Side-chain edits in a minibinder against the phosphocarrier protein HPr

A methionine on a helix of HPr, with two leucines nearby, gives this site a distinctly hydrophobic patch, bordered by lysines and an arginine. HPr carries phosphoryl groups in bacterial sugar uptake. A 74-residue minibinder met this surface with two helices.

Target sequence: MKKFNYIIKDQIGIHARPASLLVKKAQKYESKVTIESKGESSDAKKLMAVLSMGIKCGDEVIITIEGNDENQVYTELPNFFSEHL

Starting binder sequence: NNLDDRTDSFTPAQAERLERHYFRQLRDDIQAEIRRVRAAGTPDARRQIRELRQEWRDFIRLFREELREWRARQ

Structure prediction before any mutation:
């Protein structure tokens, strides 16, 4: 299991476009990817679940990764957040 | 009215509200970005616009696939 956090910099938060891109990227991995914020968690491979969390600028998200390719995800996924969120 | 089968975090009403809200939001975001790309007039503008339209189609596909899967589990 791997885990990292990130504080959202995007002024609108995790809205439709970055949510779509995140979900598409997460779906390419075998590992389970869980996004947590403010005590609520969702499967990061489920678009409607991620959007419904209402994650805003300044919110902390915690990403939990568990699976056979978790080391690859842990290496690559933080770059998505820094680039898009 | 047993709701324990909502393991995917949504009711049908929530899914419908999210669809209406986020399809509009994404449409507006993509259209605004296309306008910016055209105004900038860069050599890559046609490619960038094609990629932006593909982003919209991918979003629609992902959302509808997820909704279809949710319905199949009910």
């Amino acid at each position: 299991m791997k885990k990292f956090n990130y504080i959202i910099k995007d002024q609108i938060g995790i809205h439709a476009r970055p949510a779509s891109l995140l979900v598409k990227k997460a779906q390419k991995y075998e590992s389970k990817v869980t996004i947590e914020s403010k005590g609520e968690s969702s499967d990061a491979k489920k678009l409607m679940a991620v959007l419904s969390m209402g994650i805003k600028c300044g919110d902390e998200v915690i990403i939990t990764i568990e699976g056979n390719d978790e080391n690859q995800v842990y290496t690559e996924l933080p770059n998505f957040f820094s680039e898009h969120l | 009215n047993n709701l324990d089968d909502r393991t995917d975090s949504f009711t049908p009403a929530q899914a419908e509200r999210l669809e209406r809200h986020y399809f509009r939001q994404l449409r507006d975001d993509i259209q605004a970005e296309i306008r910016r790309v055209r105004a900038a007039g860069t050599p890559d503008a046609r490619r960038q616009i094609r990629e932006l339209r593909q982003e919209w189609r991918d979003f629609i596909r992902l959302f509808r696939e997820e909704l279809r899967e949710w319905r199949a589990r009910q």

At the start, binder helix 1 lay against HPr A16, R17 and L51. Helix 2 covered HPr L47 and M48 and formed salt bridges with the target's R17, K24 and K46. Each round edited the working design, the best variant up to that point. All structures and effects of edits came from computational prediction, not measurement.

1. When introduced into this binder, L26H was predicted to improve binding greatly. On helix 1, histidine rested against HPr A16 and R17 as leucine had, while binder I30 gained contact with that arginine. A compact, polar ring may suit this spot, although the contacts hardly explained so large a gain. The edit was carried forward.

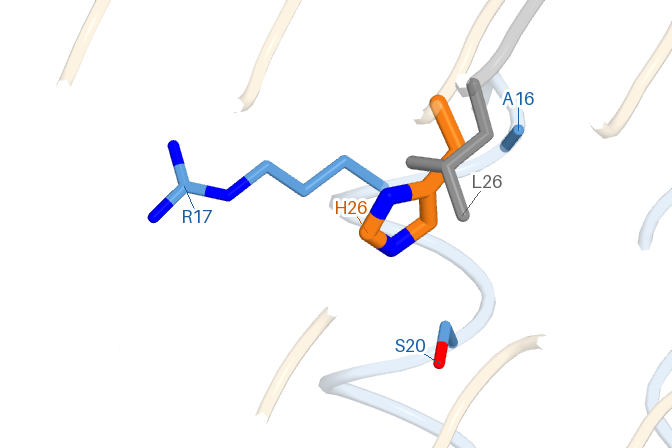
L26H is shown with the old side chain in gray, the new one in orange, and target residues A16, R17 and S20 in blue. Throughout, dashed lines are the polar contacts of just the one model drawn; only those that persist from model to model count as bonds in the text.

2. With H26N+L62M, the binder was expected to hold HPr less avidly. Asparagine stayed against HPr A16 and R17, but the contact from binder I30 disappeared. On helix 2, methionine traded leucine's hydrophobic partners, HPr V23 and L47, for S20 and K24. Either edit could have been responsible, and neither was kept.

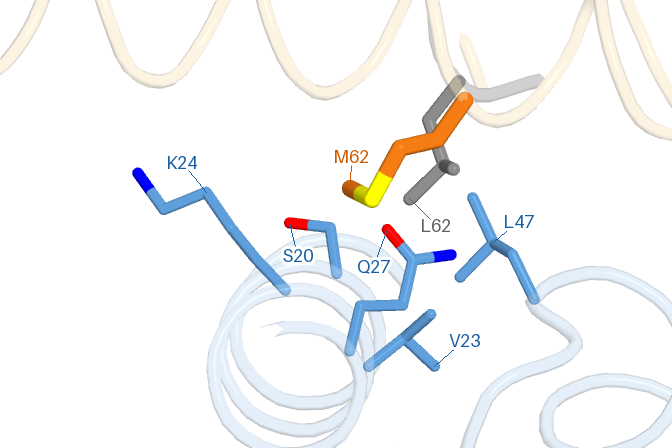
L62M is shown with HPr S20, V23, K24, Q27 and L47.

3. The D5S+A15M mutant looked like an improvement in the prediction. Binder loop position 5 had no stable contact before or after. On helix 1, methionine reached HPr M48, which alanine had not, plausibly burying more hydrophobic surface. Binder F10 left that methionine, and binder R6 gained a hydrogen bond to the backbone of HPr A49. Both edits entered the working design, their contributions unseparated.

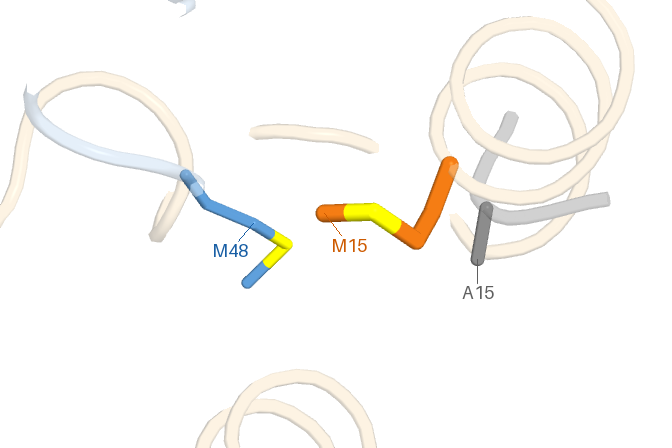
A15M is shown beside HPr M48.

4. For H26W, the model expected binding to fall sharply. Tryptophan still touched HPr A16 and R17, but binder Y22 lost contact with that alanine and binder R6 rearranged its hydrogen bonds. The larger ring may have shifted the binder's seating. H26 stayed.

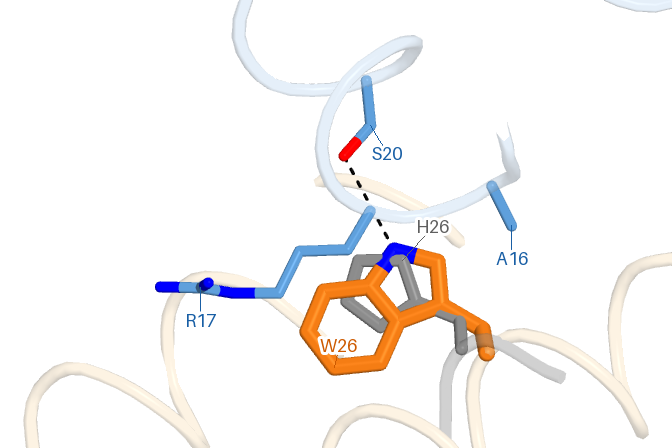
H26W is shown with HPr A16, R17 and S20.

5. Introducing D4Y+I30R impaired predicted binding. Binder loop position 4 only grazed the target with either side chain. On helix 1, arginine lost the contact isoleucine had made with HPr R17, perhaps because like charges repel, though this edit was not tested alone. The pair was set aside.

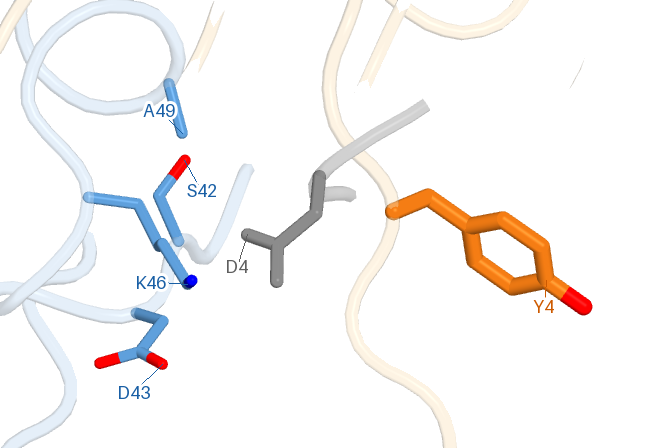
D4Y is shown near HPr S42, D43, K46 and A49.

6. With D58E+F59L, the modelled binder bound less avidly. On helix 2, glutamate preserved the salt bridge to HPr K24 but not the packing against it. Leucine kept HPr S20 and exchanged phenylalanine's other partners, A16 and L47, for L21 and K24. The aromatic ring may span the site better, but the edits' effects could not be separated. Neither was retained.

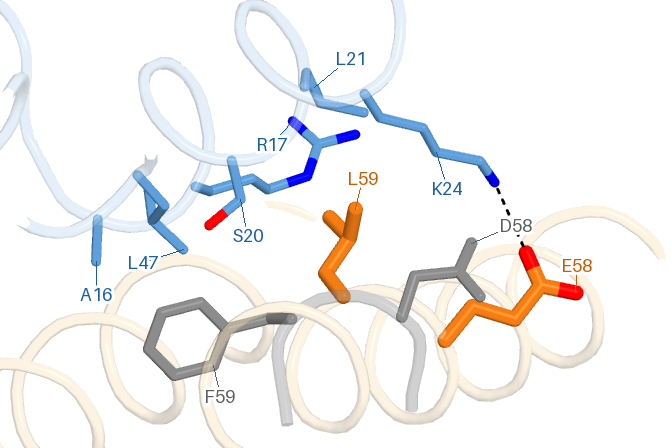
D58E+F59L is shown with HPr A16, S20, L21, K24 and L47.

7. The E66D mutant looked like a wash in the prediction. On helix 2, the shorter acid stopped packing against HPr L47 but still touched K46 and M48 and hydrogen-bonded to the backbone of L47 and M48. New contacts elsewhere, including binder F63 with HPr L51, may have offset the loss. The working design was unchanged.

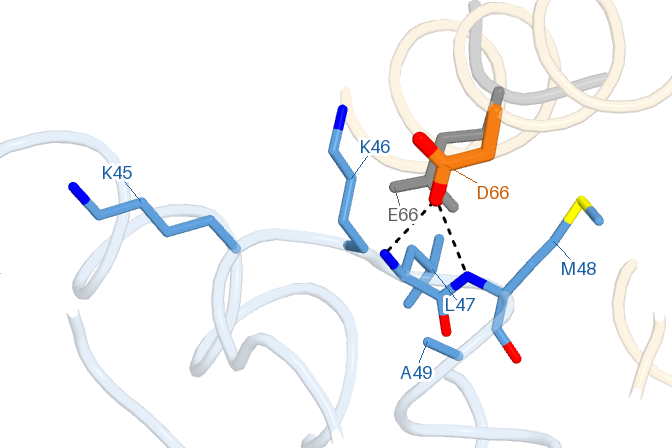
E66D is shown along HPr K45 to A49.

8. For L3E+H26L, the model expected a steep fall in binding. In the binder's loop, glutamate kept HPr S42, exchanged S41 for D43 and formed a salt bridge with K32. Leucine at 26 retained histidine's partners, yet binder Y22, Q25 and D29 lost packing against HPr A16, H15 and R17, respectively. Given round 1, the return to leucine was the likelier cause. Both edits were dropped.

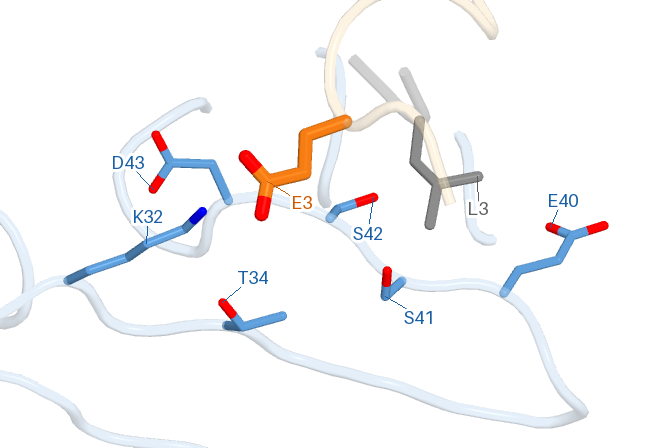
L3E is shown with HPr K32, S41, S42 and D43.

9. In this binder, L3S+D29W was predicted to impair binding severely. Serine touched HPr D43 in place of S41 and S42. On helix 1, tryptophan stayed against HPr R17 but gave up aspartate's hydrogen bond to H15, along with a negative charge that may suit the arginine. Binder R6 also lost hydrogen bonds. Neither edit was isolated or kept.

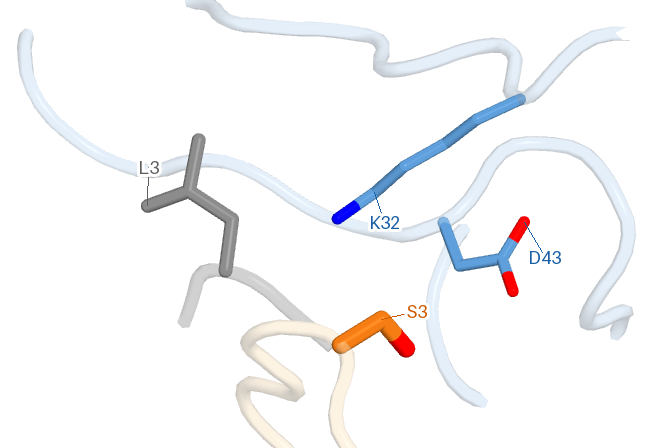
L3S is shown near HPr K32 and D43, with the old binder superimposed on the new pose.

10. With R6Q, the binder was expected to bind much as before. The loop arginine had formed a salt bridge with HPr E40 and hydrogen bonds with S41, S42, A49 and S52, whereas glutamine merely brushed S52. Such polar contacts may barely repay the cost of shedding water and ordering a loop. R6 remained.

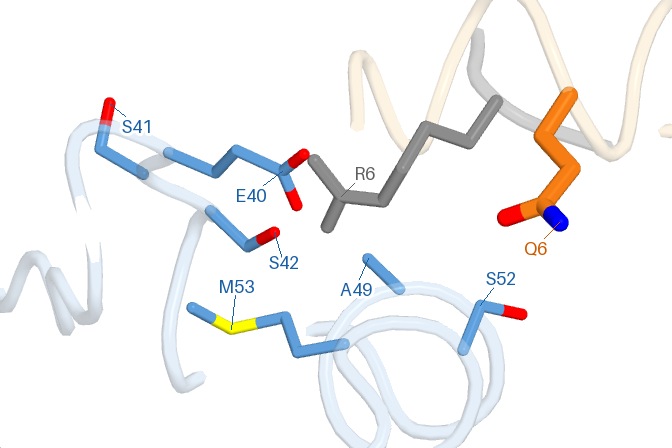
R6Q is shown with HPr E40, S41, S42, A49 and S52.

11. The M15F mutant looked like a step backward in the model. Methionine had nestled against HPr M48, which phenylalanine only skimmed, although binder L18 and Y22 now reached it. A flexible chain probably fitted here better than a rigid ring. M15 was retained.

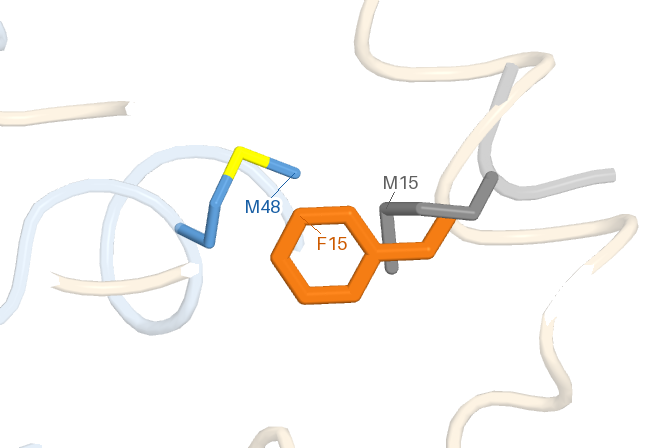
M15F is shown beside HPr M48.

12. For E66Q+E69S, predicted binding fell. Glutamine preserved glutamate's contacts and added a hydrogen bond to the backbone of HPr K45, while serine, farther along helix 2, lost the salt bridge to HPr K46. Removing both negative charges beside that lysine was a plausible cause. The pair was rejected.

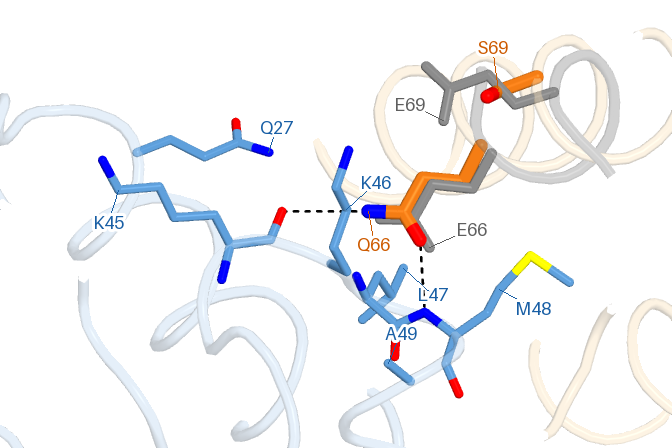
E66Q+E69S is shown with HPr Q27 and K45 to A49.

13. On its own, E55D was predicted to impair binding. On helix 2, glutamate had paired with HPr R17 and rested against L21. Aspartate paired with HPr K24 instead, suggesting that it was too short to reach the original partners. A new salt bridge from binder D29 to HPr R17 apparently did not compensate. E55 stayed.

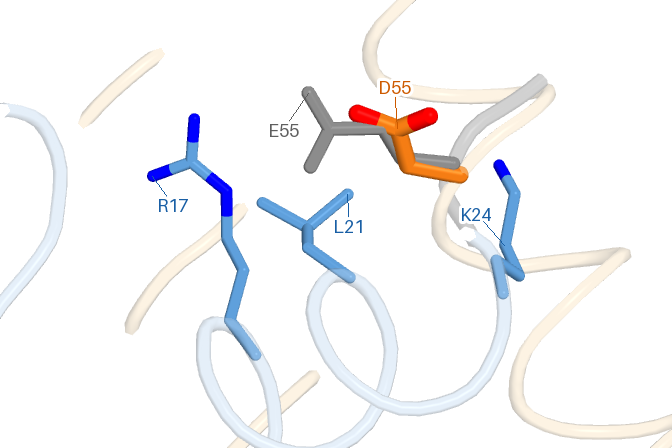
E55D is shown with HPr R17, L21 and K24.

14. With F63E, the binder was expected to bind less avidly. The helix 2 phenylalanine had covered HPr L47 and M48, which glutamate scarcely reached. A charged group was presumably a poor substitute on this hydrophobic patch, and F63 was kept.

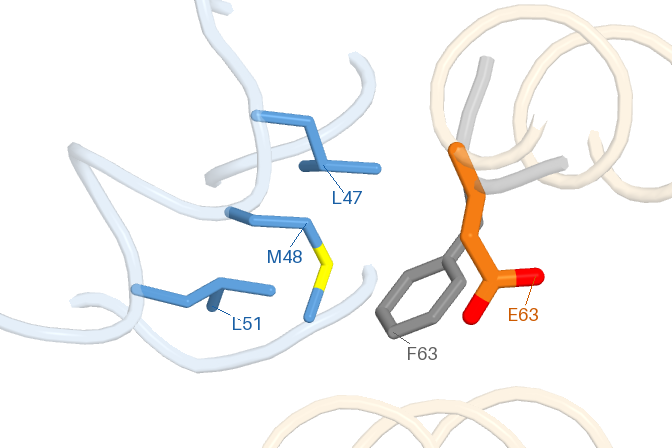
F63E is shown with HPr L47, M48 and L51.

15. The D4P+E66G mutant looked about even with the working design in the prediction. Proline, like aspartate, only grazed HPr. Glycine gave up glutamate's packing and its hydrogen bonds to the backbone of HPr L47 and M48. Those bonds may have been dispensable, or balanced by new loop contacts such as binder S5 with HPr A49. The pair was not adopted.

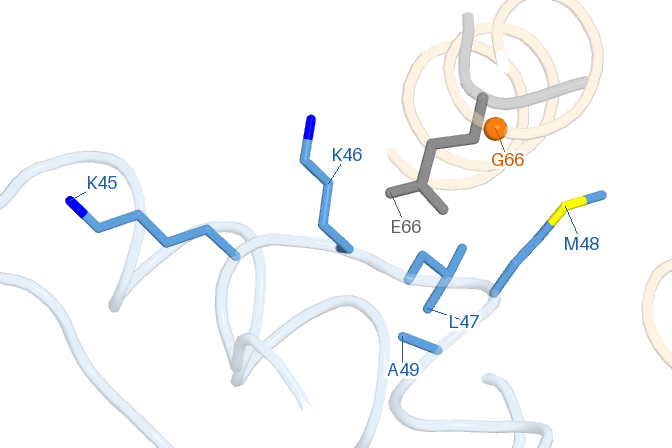
E66G is shown along HPr K45 to A49.

16. For D58W+E66M, the model expected binding to drop markedly. Tryptophan spread over HPr S20, V23 and K24 but forfeited the salt bridge to that lysine. Methionine touched only HPr M48, which binder M15 no longer reached. Since losing E66 had been tolerated in round 15, the change at 58 or crowding by the new methionine seemed likelier causes. Both edits were discarded.

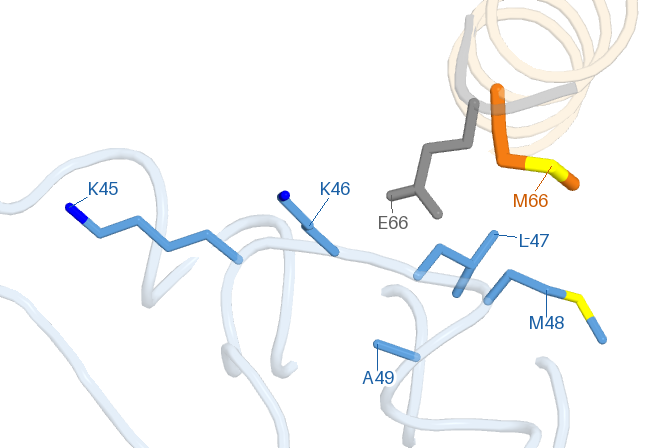
E66M is shown along HPr K45 to A49.

17. When introduced together, L18F+E66G improved predicted binding. On helix 1, leucine had made no lasting contact, whereas phenylalanine lay against HPr M48, L51 and S52. Glycine again only brushed HPr M48, and binder F63 gained HPr L51. Comparison with round 15 pointed to the ring's added hydrophobic coverage, although L18F was never tested alone. Both edits were carried forward.

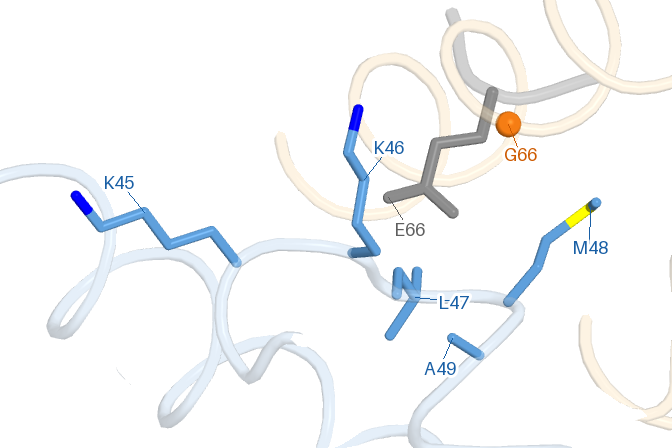
E66G is shown with HPr K46, L47 and M48.

18. With Q25D+D29Y, the binder was predicted to bind less avidly. On helix 1, aspartate lost glutamine's packing against HPr H15 and A16 and its hydrogen bond to the A16 backbone. Tyrosine stayed against HPr R17 and added a hydrogen bond to it, while binder F59 left HPr S20. The lost glutamine contacts offered a plausible but unisolated explanation. Neither edit was kept.

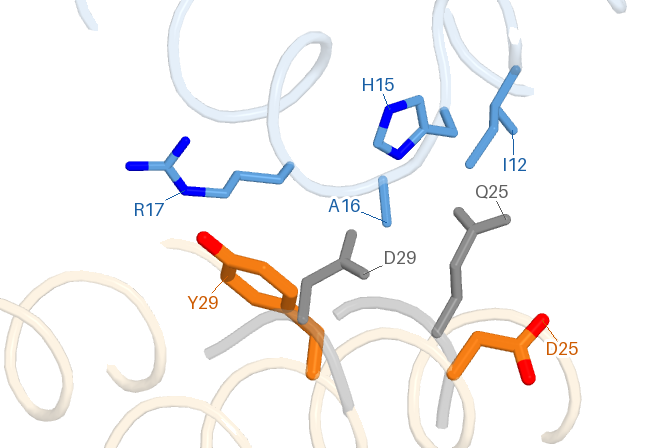
Q25D+D29Y is shown with HPr I12, H15, A16 and R17.

The best design overall came from round 17. It carried D5S+A15M+L18F+L26H+E66G and ranked far above the start in predicted binding, with a confidently modelled interface.

Final binder sequence: NNLDSRTDSFTPAQMERFERHYFRQHRDDIQAEIRRVRAAGTPDARRQIRELRQEWRDFIRLFREGLREWRARQ

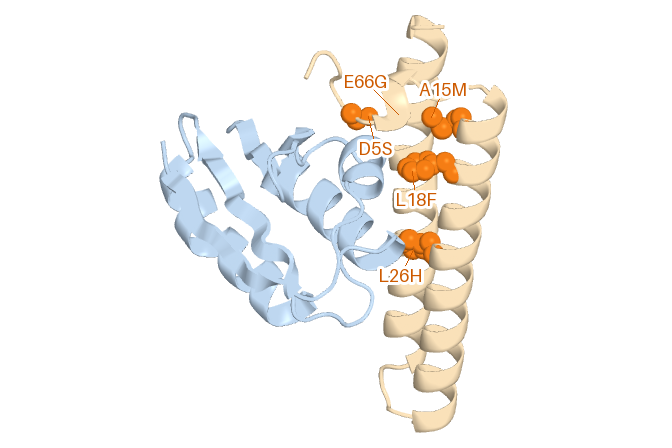
The final complex is shown with HPr in pale blue, the binder in pale orange, and side chains that differ from the start as orange spheres.

The predictions favored a binder that surrounded HPr L47, M48 and L51 with hydrophobic side chains: a flexible methionine at 15 and phenylalanines at 18 and 63, supported by Y22, F59, L62 and L67. Beside HPr H15, A16 and R17, they preferred histidine at binder position 26 to leucine or tryptophan and, on the weaker evidence of paired edits, favored keeping Q25, D29 and I30. The target's basic rim was best matched by acids, with binder E55 facing R17, D58 facing K24 and E69 facing K46, although only position 55 was tested alone. Binder R6 and E66 appeared replaceable despite their hydrogen bonds. The changes to avoid, according to the predictions, were a bulky ring at 26, a rigid ring at 15, a shorter acid at 55, an acid at 63 and removal of the salt bridges to the target's lysines.